# Nanobody substitutions against a RusA family endonuclease

The target, a RusA family crossover junction endodeoxyribonuclease from Bacteroides sp., posed a problem of mixed chemistry. The site spanned a helix and a neighbouring strand and loop, where acidic and basic side chains lay among tyrosines and aliphatic residues. A binder had to cover nonpolar surface without stranding the charged groups beside it.

Target sequence: MNEYNFKINPCPAPRMTQSDRWNKRPVVQRYFAFRDELKYLAYLNGCEGIPGTLDAIIFSIPMPKSWSNKKRAEMEGTAHTQTPDLDNLLKAFLDALCPQDSYIHCIGKLKKVWSKEGNIHLKICKNSNVTLH

Starting nanobody (VHH) sequence: QVQLAESGGGLVQPGGSLRLSCSASGGTSNIAVMGWYRQAPGKQRELVASIFLTGGGTTNYADSVKGRFTISRDNVEKRVYLEMNNLKPEDTAVYYCNAFKGNKLYWGQGTQVTVSS

Predicted starting complex, target first:
């Protein structure tokens, strides 16, 4: 299997402060919970590891509850251009699934979009036939 | 070390209902997910339902049980429930409670559910 959809709200990696060692802020607690939740979803889907080349990682950010149904229909799948930042979303994803990620050298597509429900789409490249070098 | 205790299994006729309960004890802080798996004789253990104990309580269901089974949680008591309605003979299995914490899965001893006329 080379394509996964993790039903989860994307979560950014927070900036850790010294006080978080003793009294973790809610944002930090959510981040650690997110890591465990994503690891569990990877287990459920038979996602055995992250290779050095990925075709796509797409973060689907749930739309605000305050939006009308008309606005939700218009915004579905469109670019998400607000916080959280894409790099922080990627960091939390890799922290969860790739603790030793120095071997990752290529991500073909990296996006965040508005969506009705939270999701992380992962597409793994089928290039495992390349040997040596 | 998380310890899990299941209850509520038994024998029921097709179309009947059962309610499974699972409680967690022993180091229950930071449990991220609890859920139910089942294993019929000669088959692989498969997910039935799971629920996040953090965030908004997202649930996951196997396609074979959607609309018939409902998972719910009690975050204070670290307990989950599985309401099983419209039971079918193919639901016959040992049902295992599980918990995910700290990148590790914990399992209960299992409770037998038998659906037979």
């Amino acid at each position: 299997m080379n394509e996964y959809n993790f039903k989860i709200n994307p979560c950014p990696a927070p900036r850790m402060t010294q006080s978080d060692r003793w009294n973790k802020r809610p944002v930090v607690q959510r981040y650690f919970a997110f890591r465990d939740e994503l690891k569990y979803l990877a287990y459920l889907n038979g996602c055995e590891g992250i290779p050095g080349t990925l075709d796509a990682i797409i973060f689907s950010i749930p739309m605000p509850k305050s939006w009308s149904n008309k606005k939700r229909a218009e915004m579905e799948g469109t670019a998400h251009t607000q916080t959280p930042d894409l790099d922080n979303l990627l960091k939390a994803f890799l922290d969860a699934l790739c603790p030793q990620d120095s071997y990752i050298h290529c991500i073909g597509k990296l996006k965040k979009v508005w969506s009705k429900e939270g999701n992380i789409h992962l597409k793994i490249c089928k290039n495992s036939n390349v040997t040596l070098h | 070390q998380v310890q899990l205790a299941e209850s509520g299994g038994g024998l029921v006729q097709p179309g009947g209902s059962l309610r499974l309960s699972c409680s967690a004890s022993g180091g229950t802080s930071n449990i991220a997910v609890m859920g139910w798996y089942r294993q019929a004789p000669g088959k692989q253990r498969e997910l039935v339902a799971s629920i996040f104990l953090t965030g908004g309580g997202t649930t996951n269901y196997a396609d074979s049980v959607k609309g018939r089974f409902t998972i719910s949680r009690d975050n204070v008591e670290k307990r989950v429930y599985l309401e099983m309605n419209n039971l079918k003979p193919e639901d016959t299995a040992v049902y295992y409670c599980n918990a995910f914490k700290g990148n590790k899965l914990y399992w209960g001893q299992g409770t037998q559910v038998t659906v037979s006329s």

Residues were numbered sequentially along each chain, not by an antibody scheme. All structures and binding effects described here were computed, and none was measured.

## Design 1: N103Y

With N103Y in CDR3, the nanobody scored level with the starting design, which was retained. The model could not place the starting binder reliably, whereas the new Tyr103 lay against target Lys39. An aromatic ring can cover the aliphatic stem of a lysine, but this brought no evident advantage.

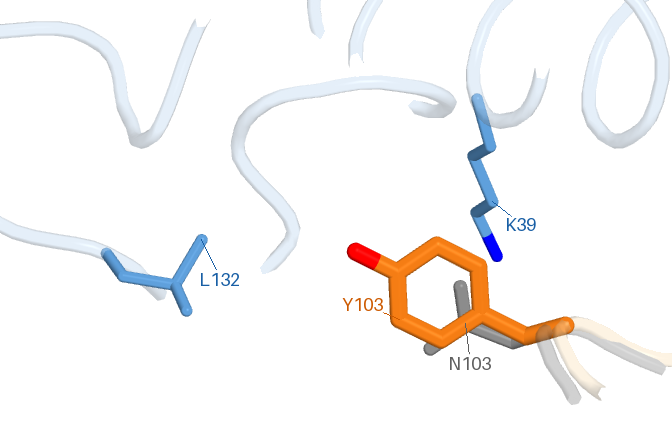
N103Y near target Lys39 and Leu132, with the old side chain gray, the new one orange and target residues blue. Only one of the repeated predictions is pictured each time, with dashes for its possible hydrogen bonds; the discussion ignores those that don't recur across predictions.

## Design 2: A32K

The CDR1 substitution A32K was predicted to impair binding and was discarded. It replaced a methyl group with a long, positively charged side chain. Placement was uncertain both before and after, so no particular contact could be blamed.

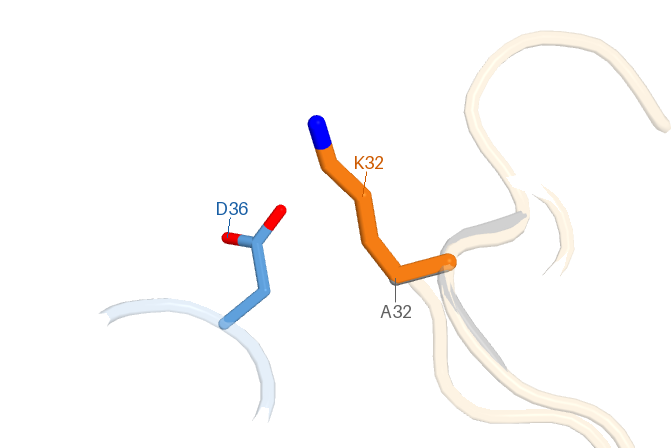
A32K near target Asp36, with the old binder laid onto the new pose.

## Design 3: F52W

F52W, in CDR2, underperformed the starting design in silico and was not kept. The binder still lacked a well-defined position on the target. The larger indole may have been harder to accommodate, although no reliable contacts were available to test this.

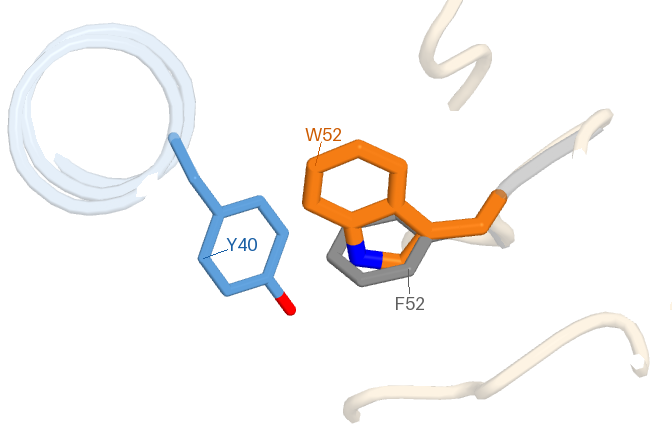
F52W near target Tyr40, with the old binder laid onto the new pose.

## Design 4: F100I

Introducing F100I into CDR3 made the nanobody less likely to bind, by the model, and Phe100 stayed. Isoleucine preserved hydrophobicity but exchanged a flat ring for a branched chain. Neither version docked convincingly, so the importance of the ring remained conjecture.

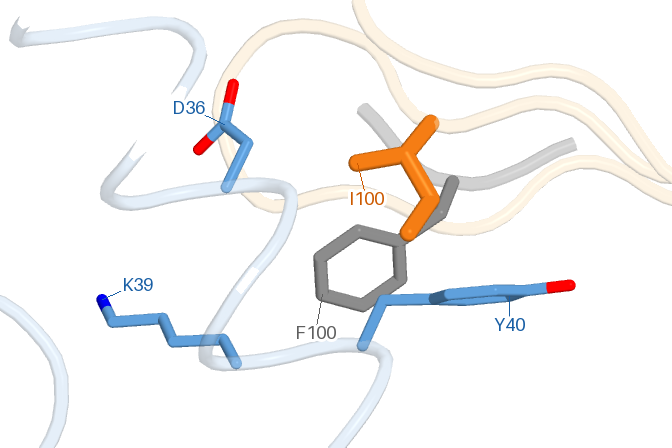
F100I with target Asp36, Lys39 and Tyr40.

## Design 5: F52Y

The CDR2 variant F52Y scored below the starting design and was set aside. Its binding mode was again unresolved. Tyrosine and tryptophan both added bulk and a polar group at binder position 52, and either property might have been unwelcome.

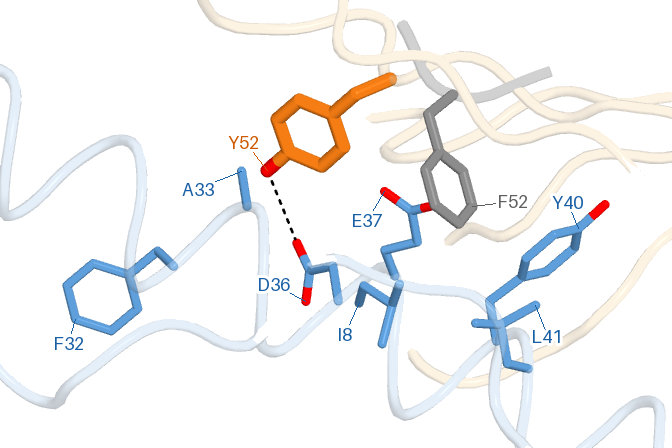
F52Y with target Ile8, Phe32, Ala33, Asp36, Glu37, Tyr40 and Leu41.

## Design 6: F100P

A nanobody carrying F100P was predicted to bind more weakly than the starting design and was dropped. Proline removed the aromatic ring and the backbone NH while constraining CDR3. Any of these could have mattered, and the uncertain placement did not distinguish among them.

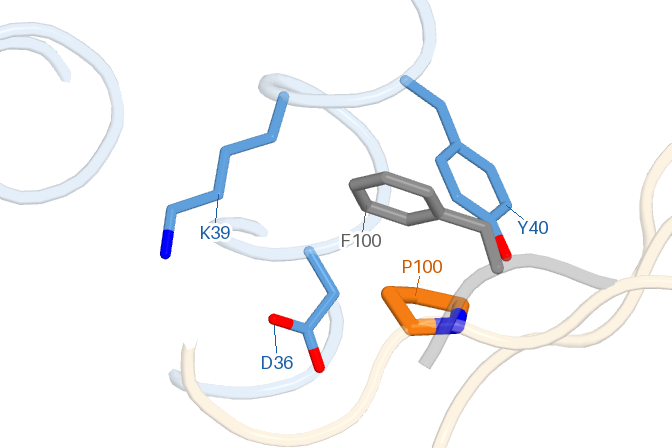
F100P with target Asp36, Lys39 and Tyr40.

## Design 7: F100Y

F100Y was predicted to improve binding, and this variant became the best design so far. The binder now adopted a defined pose, with Tyr100 resting against Asp36 and Tyr40 of the target helix. Unlike isoleucine and proline, tyrosine preserved the ring, and it added a hydroxyl. An aromatic group with a polar edge plausibly suited this half-acidic, half-aromatic patch, although no hydrogen bond from it was evident.

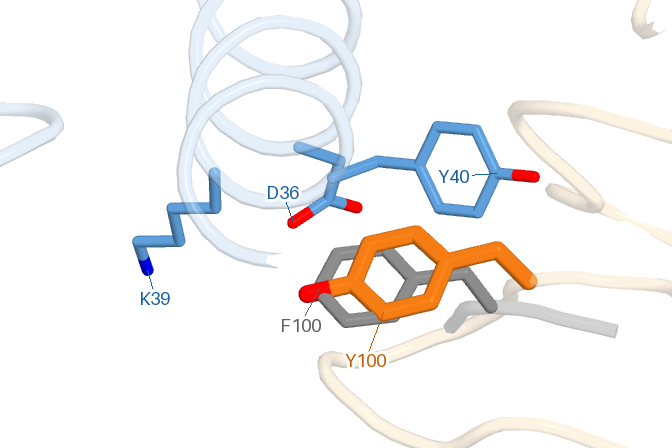
F100Y with target Asp36, Lys39 and Tyr40.

## Design 8: N103D

N103D left predicted binding essentially unchanged from the best design so far and was not adopted. Binder Asn103 had only grazed target Asp36 and Lys39. Asp103 lay against Lys39 and formed a salt bridge with it, but also brought its negative charge close to Asp36. The attraction and repulsion may have cancelled.

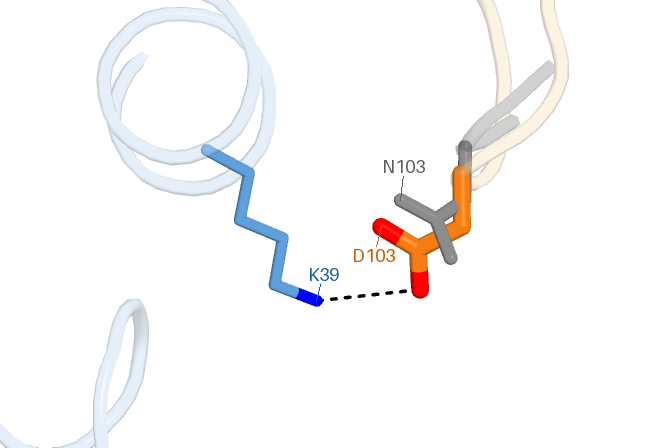
N103D with target Lys39.

## Design 9: N103G

The N103G variant outperformed the best design so far in silico and replaced it. Binder Gly103 lost the glancing contact with target Lys39 and only brushed Asp36, so added contact did not explain the gain. Since tyrosine and aspartate had engaged Lys39 without benefit, backbone freedom in CDR3 may have mattered more here than any side-chain interaction.

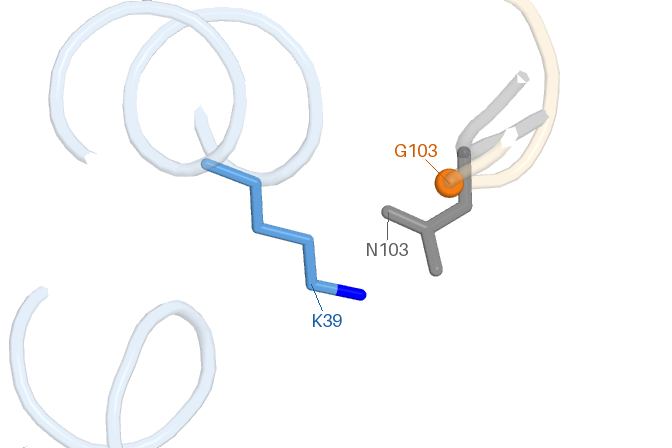
N103G with target Lys39.

## Design 10: T54S

With T54S in CDR2, the nanobody was predicted to bind more tightly, and the substitution was carried forward. Binder Thr54 had contacted target Ala33 and hydrogen-bonded to Glu37. Ser54 gave up the Ala33 contact but hydrogen-bonded to both Arg30 and Glu37, while binder Thr58 came to rest against target Lys7. Removing the methyl group perhaps let the loop settle more closely while retaining a hydroxyl suited to its charged neighbours.

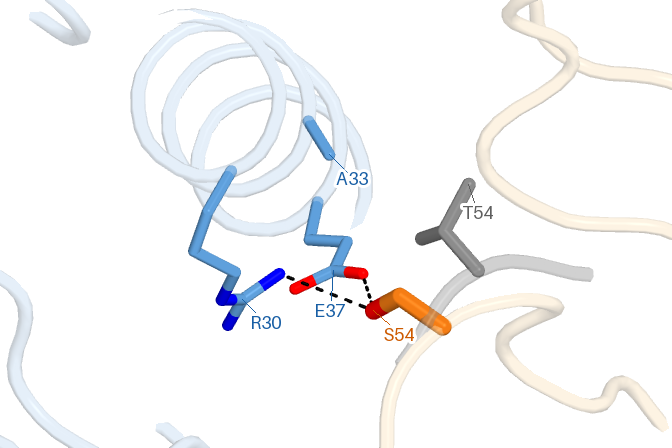
T54S with target Arg30, Ala33 and Glu37.

## Design 11: T58I

T58I, also in CDR2, scored above the best design so far and took its place. Threonine had reached only target Lys7, whereas Ile58 contacted both Lys7 and Ile8. The larger hydrophobic side chain probably offered a better match to the lysine stem and the adjacent isoleucine.

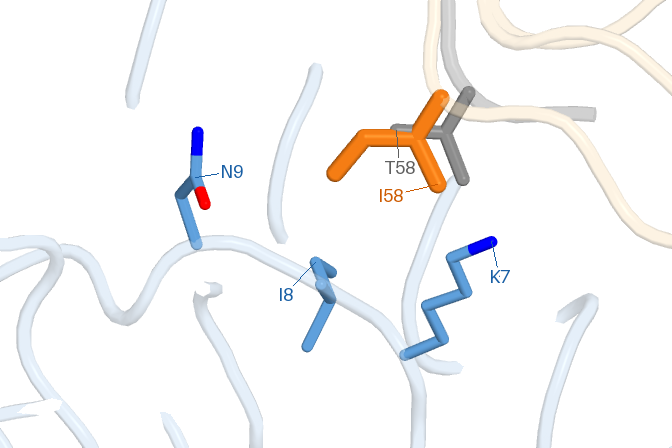
T58I with target Lys7, Ile8 and Asn9.

## Design 12: G102H

The CDR3 substitution G102H made no appreciable difference to predicted binding, so glycine was retained. Both residues hydrogen-bonded to target Asp36 through the binder backbone. The imidazole found no additional partner, consistent with a position that contributed through its main chain.

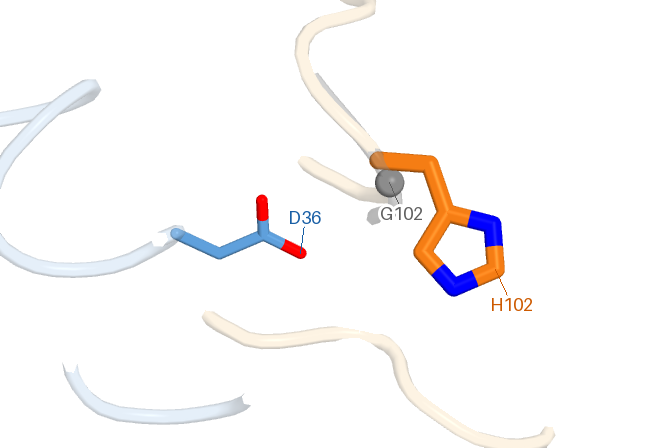
G102H with target Asp36.

## Design 13: T59S

In silico, T59S performed on a par with the best design so far and was not carried forward. This CDR2 residue made a backbone hydrogen bond to target Lys7 as either threonine or serine. The methyl group appeared dispensable, as expected for a main-chain interaction.

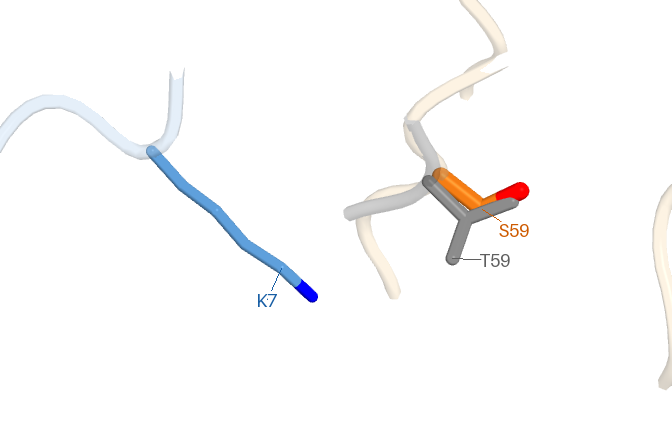
T59S with target Lys7.

## Design 14: G55Y

G55Y rendered the nanobody less likely to bind, by the model, and was rejected. Neither Gly55 nor Tyr55 in CDR2 maintained contact with the target, so the contacts offered no explanation. Glycine may have permitted a loop conformation that tyrosine disfavoured.

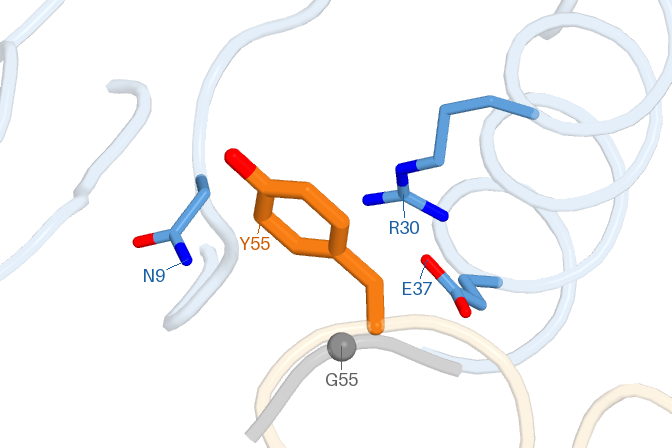
G55Y with target Asn9, Arg30 and Glu37.

## Design 15: F52L and Y100W

Together, F52L in CDR2 and Y100W in CDR3 were predicted to improve binding over the best design so far, and both were kept. Binder Leu52 preserved the contacts of phenylalanine with target Ile8, Glu37 and Leu41 using a smaller side chain. Binder Tyr100 had by then lain against Asp36, Lys39 and Tyr40. Trp100 retained these contacts, extended to Tyr43, and hydrogen-bonded to both the side chain and the backbone of Asp36. Meanwhile, the hydrogen bond to target Glu37 passed from the side chain of binder Ser54 to its backbone.

The broad indole and its NH donor offered a plausible source of the gain, but neither substitution was tested alone, so credit could not be assigned.

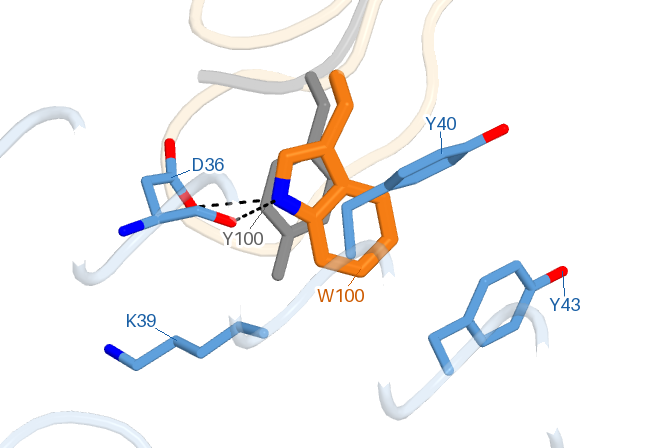
Y100W with target Asp36, Lys39, Tyr40 and Tyr43.

## The final design

Design 15 was the best overall and carried F52L, T54S, T58I, Y100W and N103G. It scored far above the starting nanobody, and its interface was predicted with confidence.

Final sequence: QVQLAESGGGLVQPGGSLRLSCSASGGTSNIAVMGWYRQAPGKQRELVASILLSGGGITNYADSVKGRFTISRDNVEKRVYLEMNNLKPEDTAVYYCNAWKGGKLYWGQGTQVTVSS

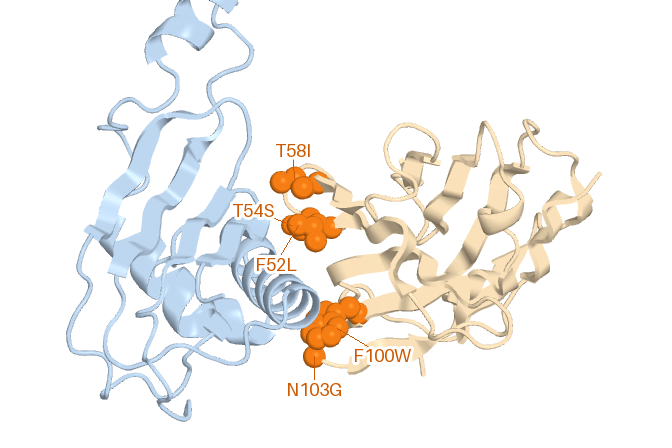
The final complex, with the target pale blue, the binder pale orange and side chains that differ from the start as orange spheres.

## What the target wanted from a binder

On the target helix, the predictions favoured a large aromatic residue with a hydrogen-bond donor at binder position 100, facing Asp36, Lys39, Tyr40 and Tyr43. Asp36 also took backbone hydrogen bonds from binder Gly102 and Gly103 and lay against Ala32. Binder Val33 and Ser50 covered target Tyr40, while Leu105 met Tyr43 and framework Leu47 met Leu44.

In CDR2, the model favoured a hydrophobic residue no larger than phenylalanine at position 52, against target Ile8, Glu37 and Leu41. It preferred the small, polar serine at 54, beside Glu37, and isoleucine at 58, along Lys7, Ile8 and Asn9. Backbone hydrogen bonds from binder Gly55 to Asn9 and from Thr59 to Lys7 completed this edge.

The predictions argued against lysine at binder position 32, tyrosine or tryptophan at 52, tyrosine at 55, and isoleucine or proline at 100, although all but the change at 55 were judged without a reliable pose. Reaching for target Lys39 from position 103 brought no predicted gain, nor did the side-chain changes at 59 and 102, where the backbone made the contact.